The starting design was a 126-residue nanobody that sat against its target, Oligoribonuclease, mainly through its CDR3 loop.

Target sequence: MPAEQNLIWVDLEMTGLVPEEHRVIEIATIVTDSALNELAQGPVLAIHQSDAELSKMDEWNVNTHTGSGLVDRVKSSGLDEGAAVSETLAFLKEWVSAGASPMCGNSICQDRRFMARHMPELEAYFHYRNLDVSTLKILANLWRPDLPRAPKTGTHQALEDIRESIVELRHYREHFIRVN

Starting nanobody: QVQLVESGGGLVQPGGSLRLSCAASGFEEEGLEIESMGWFRQAPGQGLEAVAAISVPGGNTYYADSVKGRFTISRDNSKNTLYLQMNSLRAEDTAVYYCAADATYYYDSKYSKDYWGQGTLVTVSS

Co-folded model of the target and the binder:
């Protein structure tokens, strides 16, 4: 059942950093409650892109996405962007009302730029605000550079990356933010 | 390949000074941007303690209370090298000192992680 304070966590993988030139190749979502307890795991969807679009990846993206197995999943996927949006929205509607959740994640503004350009119906499902864990990272680097960071594996697995972002936010809640 | 290499440790008498260096290499080649660097230490039988840290490129600094006024952290951006000037050393400063860097793929912090050097031993003993 939707609750008024549930949070949608998103991770996108892309062929590059420029929304006008590059494409989304994977989307994953997790829904948490306001206390950051995981309530539901959304579908993990590889989005088909042509060989021409994949050829625009730089060396880092080729190595990363080939090494994770994502390139193969993208090439074999039967899902276009519209189908991925439909499946993701079907999941989100069971847990969060339209417009109720900010877009949550790490460096989420970049994900939102891609989503607004390539998946506008999905982007519109979120409140216009972002809950960007990287804002807290910036502040911790400025004000508490001594604070140990939450460990990350760097696996580039979409659900694990989302869970690491949630763990990172819990770390800041416990060690950086005064909650009274 | 990304690497942090410490140097400058050794044996010194109480009241003496040492300067630790940490050379960072491979970050730009891997598409990584260093966001902060710091020195941590671990004395025998103790946990890891933050000693000093510096944000990049803003120059904001942190010092543990136990080292304020005695230690100075600095960074040479042109050589990508972090320094720790340690003055008025005391026996309780004896530890293995580690250089650490928090770095991320250009501007995507979901790929960020801490990088650590191998450590350098500082012994303060008469």
């Amino acid at each position: 059942m939707p609750a008024e304070q549930n949070l949608i966590w998103v991770d996108l993988e892309m062929t590059g950093l420029v929304p006008e030139e590059h494409r989304v190749i994977e989307i994953a979502t997790i829904v948490t409650d306001s206390a950051l307890n995981e309530l539901a795991q959304g579908p993990v969807l590889a989005i088909h892109q042509s060989d021409a679009e994949l050829s625009k990846m730089d060396e880092w993206n080729v190595n990363t996405h080939t090494g994770s197995g994502l390139v193969d999943r993208v090439k074999s996927s039967g899902l276009d962007e519209g189908a991925a949006v439909s499946e993701t929205l079907a999941f989100l509607k069971e847990w969060v009302s339209a417009g109720a959740s900010p877009m949550c994640g790490n460096s989420i503004c970049q994900d939102r730029r891609f989503m607004a350009r390539h998946m506008p119906e999905l982007e519109a499902y979120f409140h216009y605000r972002n809950l960007d864990v990287s804002t807290l990272k910036i502040l911790a680097n400025l004000w508490r550079p001594d604070l140990p960071r939450a460990p990350k594996t760097g696996t580039h697995q979409a659900l694990e990356d989302i869970r690491e972002s949630i763990v990172e936010l819990r770390h800041y809640r416990e060690h950086f933010i005064r909650v009274n | 390949q990304v690497q942090l290499v410490e140097s400058g440790g050794g044996l010194v008498q109480p009241g003496g000074s040492l300067r630790l260096s940490c050379a960072a290499s491979g970050f730009e080649e891997e598409g990584l941007e260093i966001e902060s660097m710091g020195w941590f230490r671990q004395a025998p039988g103790q946990g890891l303690e933050a000693v000093a840290a510096i944000s990049v490129p803003g120059g904001n600094t942190y010092y543990a209370d136990s080292v304020k006024g005695r230690f100075t952290i600095s960074r040479d951006n042109s050589k990508n090298t972090l320094y720790l000037q340690m003055n008025s050393l005391r026996a309780e400063d004896t530890a293995v000192y580690y250089c650490a860097a928090d770095a991320t793929y250009y501007y995507d912090s979901k790929y960020s992680k801490d990088y650590w050097g191998q450590g350098t031993l500082v012994t303060v003993s008469s």

All structures and binding effects described here came from computation rather than experiment. Residues are numbered sequentially along each chain, not by an antibody scheme.

In CDR3, K110 formed a salt bridge with target D11, S109 and Y111 hydrogen-bonded to target S107 and E13, and Y105 and Y107 rested on target W60 and L17. A second patch involved target N141, P145, D146 and R149, met by the binder's E35, A50, A53, Y62, D102 and D114. Each mutant was made from, and compared with, the best design so far, termed the parent sequence.

## D108G

D108 in CDR3 had no stable contact with the target. In terms of predicted binding, D108G was a step backward from the parent sequence. The mutant could not be placed reliably. No lost contact explained this, although glycine may have made the loop too flexible.

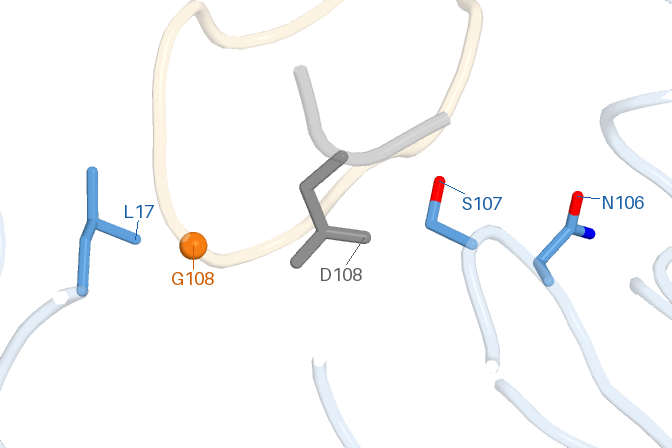
D108G overlaid on the parent's pose near target L17, N106 and S107, with the old side chain gray, the new residue orange and the target's residues blue. Throughout, dashed lines are the polar contacts of just the one model drawn; the description keeps to bonds found in a majority of the models.

## S109D+S112D+D114H

In CDR3, S109 hydrogen-bonded to target S107, S112 grazed target K137 and K152, and D114 lay against target R149. When S109D+S112D+D114H was applied, predicted binding went up, and the mutant became the parent sequence. D109 hydrogen-bonded to target S107 and S134 and, through its backbone, K137. D112 formed a salt bridge with that lysine despite the nearby target E168, while H114 stayed on target R149. Acidic side chains plausibly suited this basic patch, though no mutation was tested alone.

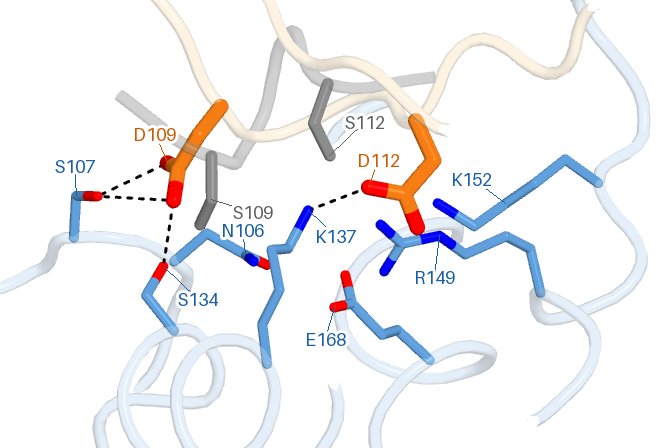
S109D and S112D among target S107, S134, K137, R149 and E168.

## Y62S+Y107K

Y62 in CDR2 leaned on target D146, while Y107 in CDR3 touched target L17 and W60 and hydrogen-bonded to D58. Following Y62S+Y107K, the target was predicted to be bound less well than by the parent sequence. S62 hydrogen-bonded to target D146, but K107 found no lasting partner. Losing an aromatic ring from a hydrophobic surface may have outweighed the polar contacts gained elsewhere.

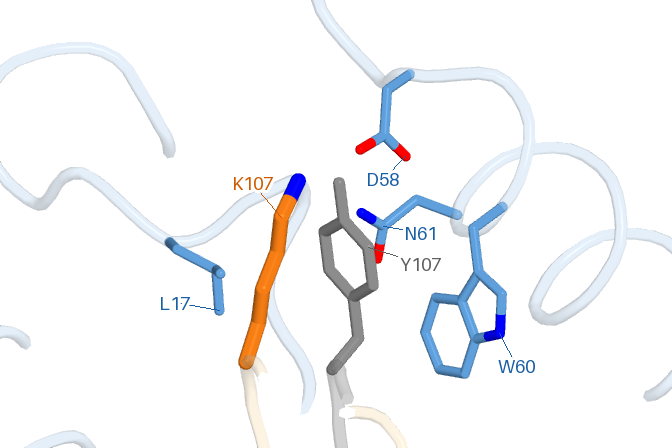
Y107K beside target L17, D58 and W60.

## E30V+I54V+S55L

E30 in CDR1 brushed target W60; in CDR2, I54 and S55 brushed target P145, with S55 also near N141 and L142. For modelled binding, E30V+I54V+S55L was a large step backward. No dependable pose emerged. Leucine may have crowded the interface, but the contacts did not identify a cause.

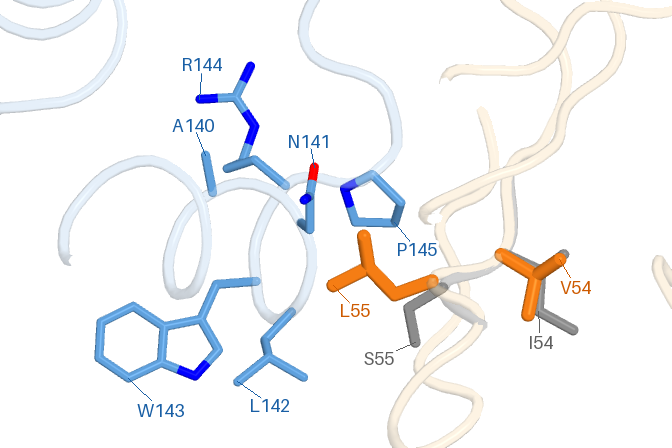
I54V and S55L overlaid on the parent's pose near target N141, L142 and P145.

## K110F+D112G

K110 and D112 in CDR3 formed salt bridges with target D11 and K137, respectively. With K110F+D112G applied, computed binding fell sharply. The mutant had no well-defined placement, possibly because the loop had surrendered both charged anchors at once.

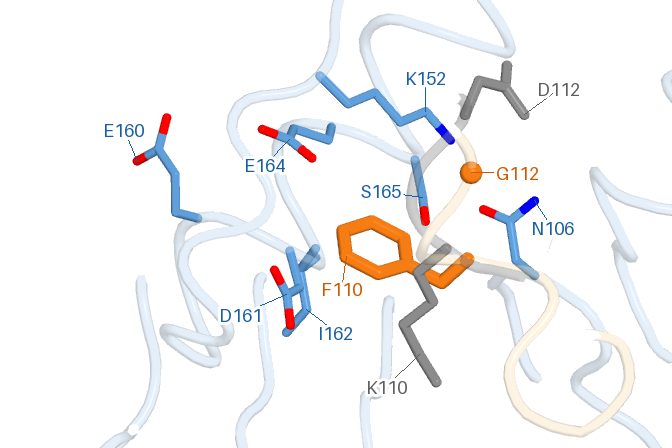
K110F and D112G with target N106, K152 and D161.

## G31R+D112G

G31 in CDR1 only skimmed target W60, whereas D112 paired with target K137 and lay against R149. Following G31R+D112G, the target was expected to be held more weakly than by the parent sequence. The pose was again uncertain. Loss of the aspartate was a plausible cause, although the bulky arginine could have contributed.

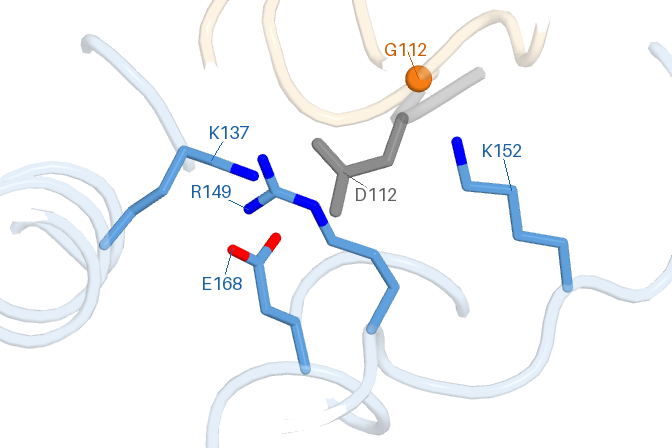
D112G near target K137, R149, K152 and E168.

## S36G+D102E

S36 in CDR1 lightly touched target P145 and R149, and D102 in CDR3 formed a salt bridge with that arginine. In predicted binding, S36G+D102E was a major setback. No reliable complex was obtained. Since the charge was preserved, glutamate's extra length or glycine's flexibility may have been responsible.

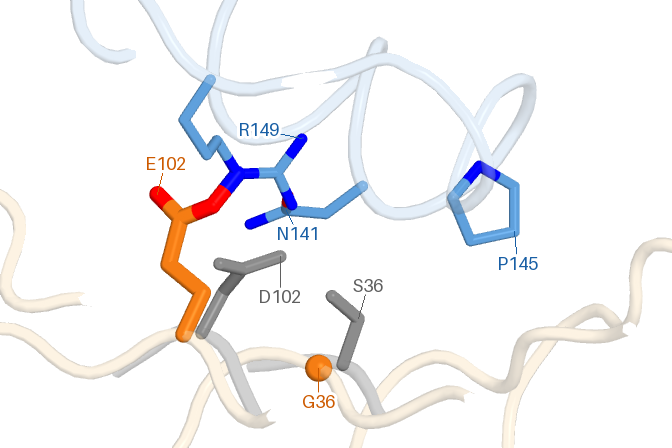
S36G and D102E beside target N141, P145 and R149.

## Y105G+K110F+D112S

Y105 rested on target W60, while K110 and D112 paired with target D11 and K137. When Y105G+K110F+D112S was introduced, modelled binding went down. G105 lost contact, F110 lay against target D11, N106 and D161, and S112 hydrogen-bonded to target K137. These neutral contacts probably substituted poorly for the salt bridges and the tyrosine ring.

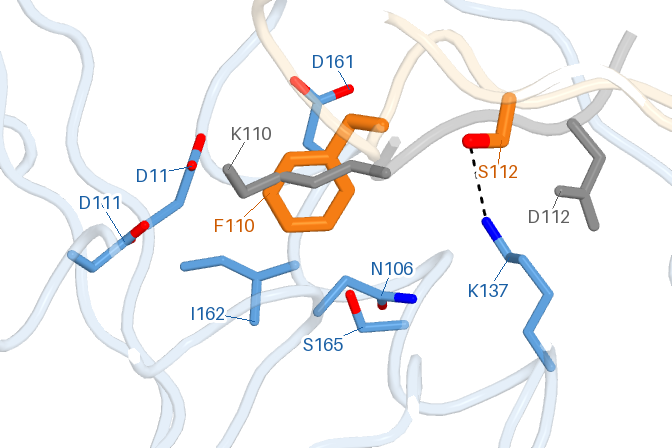
K110F and D112S among target D11, N106, K137 and D161.

## S36T

The binder's S36 made only glancing contact with target P145 and R149. Following S36T, the target was predicted to be bound better than by the parent sequence, and the mutation was carried forward. T36 nestled against target N141 and P145. Threonine adds just a methyl group to serine, which apparently filled a small gap while preserving the hydroxyl.

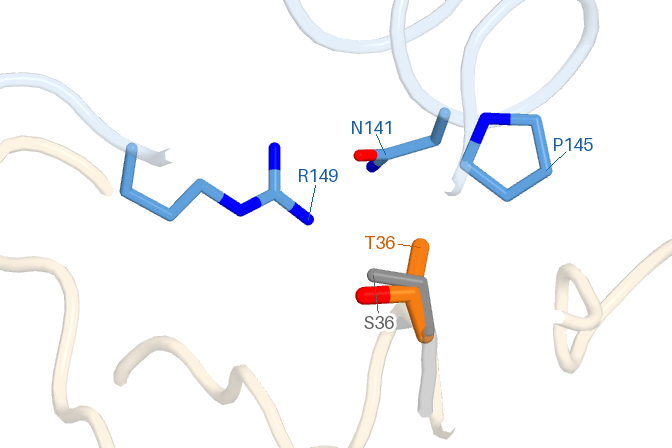
S36T beside target N141, P145 and R149.

## P57I+D102K

P57 in CDR2 had no persistent partner, and D102 formed a salt bridge with target R149. In terms of computed binding, P57I+D102K was an improvement over the parent sequence, and both mutations were kept. I57 made hydrophobic contact with target L142. K102 still lay along target R149 and hydrogen-bonded to N141 and the backbone of L147. Either new residue, or both, may have more than repaid the lost salt bridge.

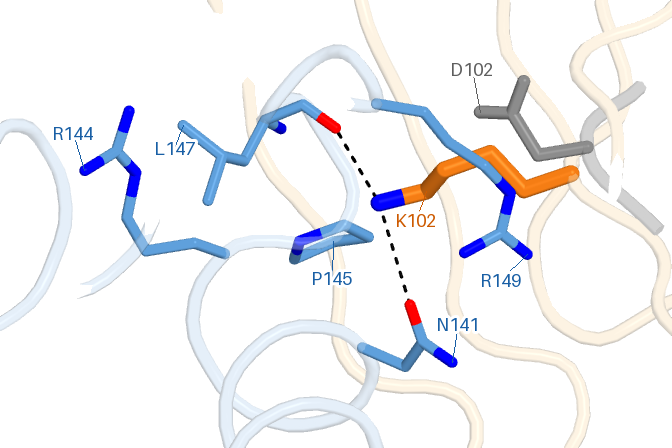
D102K with target N141, L147 and R149.

## Y62H+Y111S

Y62 touched target D146, while Y111 in CDR3 lay against target H156 and D161, hydrogen-bonding to the latter. Once Y62H+Y111S was applied, predicted binding declined. H62 contacted target P145 and D146, but S111 had no stable partner. Serine was probably too short to replace the ring, though its effect was not isolated.

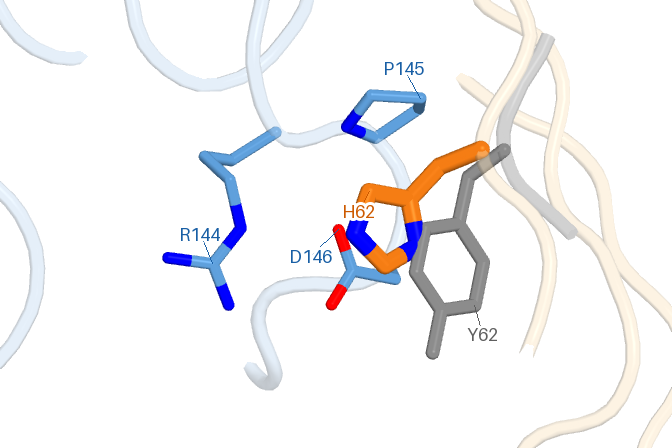
Y62H next to target R144, P145 and D146.

## Y105V+H114Y

In CDR3, Y105 sat on target W60, and H114 grazed target P148 and R149. Following Y105V+H114Y, the target was expected to be bound far less well. V105 still touched target W60 and Y114 leaned on target R149, while the binder's Y106 left target L17. Valine may have covered the tryptophan poorly, but the contacts did not explain so large a loss.

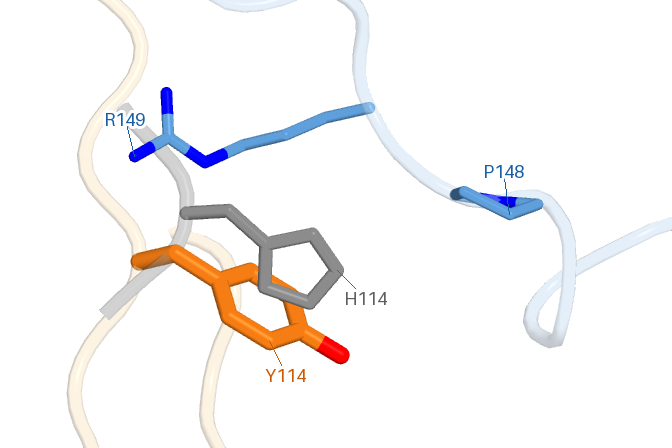
H114Y beside target P148 and R149.

## T36M

T36 fitted against target N141 and P145. For predicted binding, T36M was a large step backward from the parent sequence. The mutant could not be positioned with confidence. A gap suited to threonine was probably too small for methionine's longer side chain.

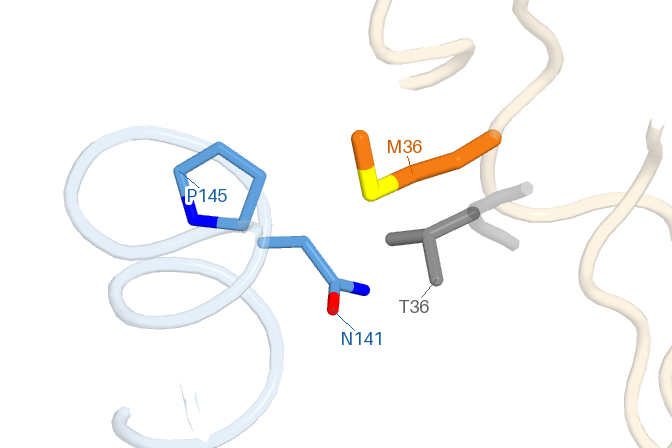
T36M with target N141 and P145.

## N60D+K113Y

N60 in CDR2 hydrogen-bonded to the backbone of target L142, and the backbone of K113 in CDR3 bonded to target R149. With N60D+K113Y applied, modelled binding dropped steeply. No trustworthy pose was found. Aspartate lacks asparagine's amide donor and may have been unable to bond to the target backbone, although this mutant did not separate the mutations.

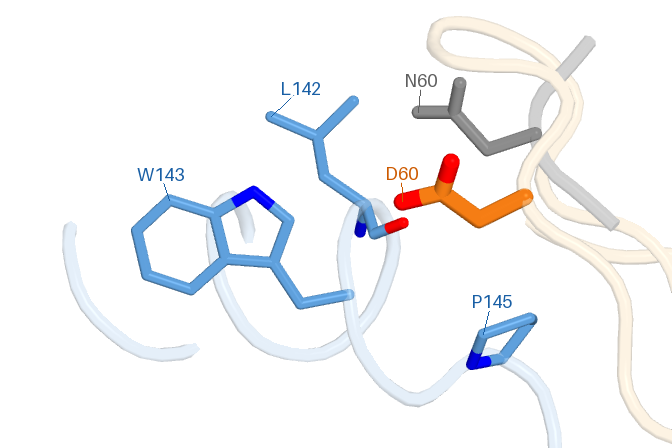
N60D near target L142, W143 and P145.

## Y106R+K113Y

Y106 in CDR3 touched target L17, and K113 held target R149 through its backbone. Following Y106R+K113Y, the target was predicted to be bound more tightly, and this mutant became the parent sequence. R106 had no lasting contact and Y113 only brushed target R149, so neither directly explained the gain. The loop may have resettled, since Y111 now reached target W60 and the backbone of D112 bonded to target R149. Tolerance of K113Y here also pointed toward N60D as the liability in the preceding mutant.

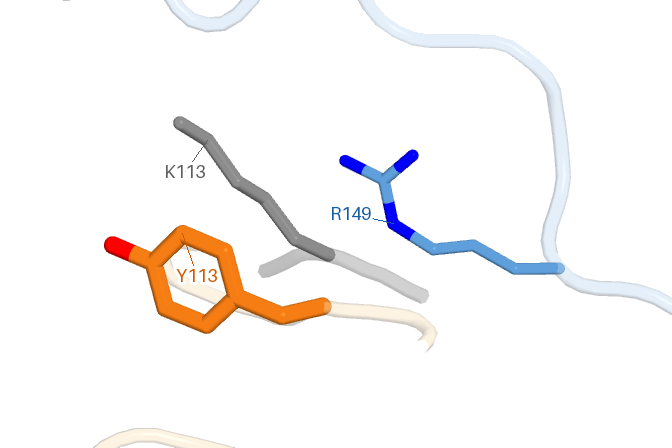
K113Y beside target R149.

## A53L+Y105L

A53 in CDR2 sat against target P145 and D146, and Y105 against target W60. In computed binding, A53L+Y105L fell far behind the parent sequence. L105 still met target W60, but L53 retained only target D146. The binder's T36, S55 and K102 also lost contacts with target P145, L142 and L147, respectively. The larger residue at 53 may have wedged this patch apart, and losing the ring at 105 may have added to the cost.

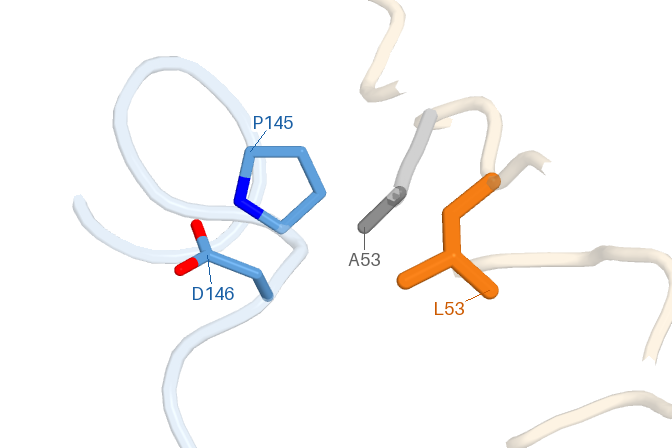
A53L against target P145 and D146.

## K110Y

K110 formed salt bridges with target D11 and E13. When K110Y was applied, predicted binding went down markedly. Y110 touched target D11, N106, D161 and S165 and hydrogen-bonded to the backbone of V10. This single mutation suggested that packing could not replace positive charge in the acidic pocket, consistent with both mutants containing K110F.

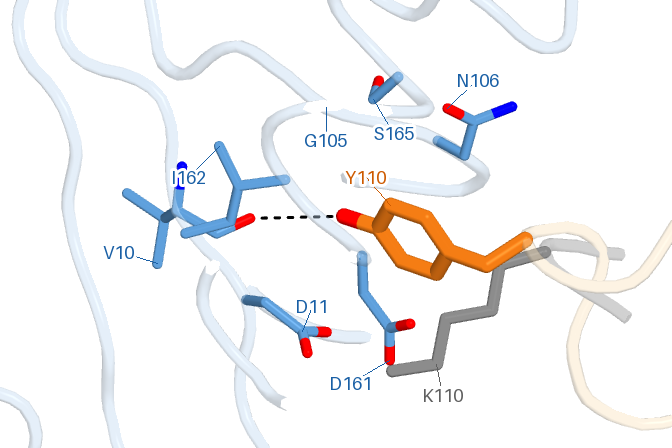
K110Y among target V10, D11, N106, D161 and S165.

## The resulting design

The best design carried S36T+P57I+D102K+Y106R+S109D+S112D+K113Y+D114H. It was predicted to bind far better than the starting nanobody, and its interface was modelled with confidence.

Final sequence: QVQLVESGGGLVQPGGSLRLSCAASGFEEEGLEIETMGWFRQAPGQGLEAVAAISVIGGNTYYADSVKGRFTISRDNSKNTLYLQMNSLRAEDTAVYYCAAKATYRYDDKYDYHYWGQGTLVTVSS

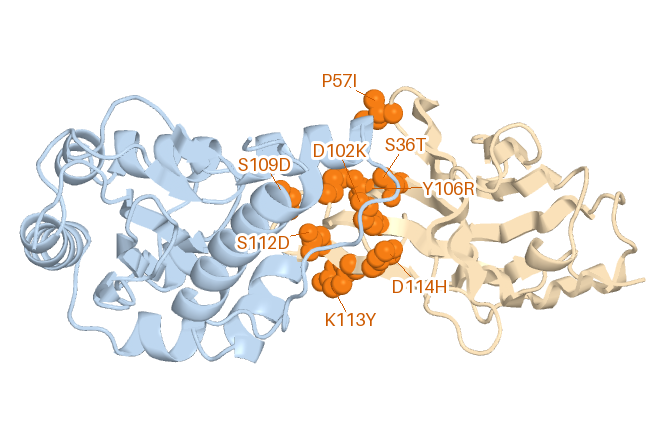
The final complex, with the target pale blue, the binder pale orange and the side chains that differ from the start as orange spheres.

The predictions favored a CDR3 matched to the target's local charges: lysine at 110 for target D11 and E13, aspartate at 112 for target K137, R149 and K152, and aspartate at 109 to accept hydrogen bonds from target S107 and S134. Around these, they favored tyrosines at 105, 107 and 111 against target W60, L17 and H156. Along the target's stretch from N141 to R149, they preferred a close fit, with small residues at binder positions 36 (threonine) and 53 (alanine), isoleucine at 57, tyrosine at 62, and hydrogen-bond donors at 60 and 102.

The predictions disfavored bulk at 36 or 53, aromatic residues at 110, loss of the acid at 112, aspartate at 60, non-aromatic replacements at 105, 107 or 111, and glycine at 108. Only positions 36, 108 and 110 were tested alone, so the other preferences remained inferences from combined mutations.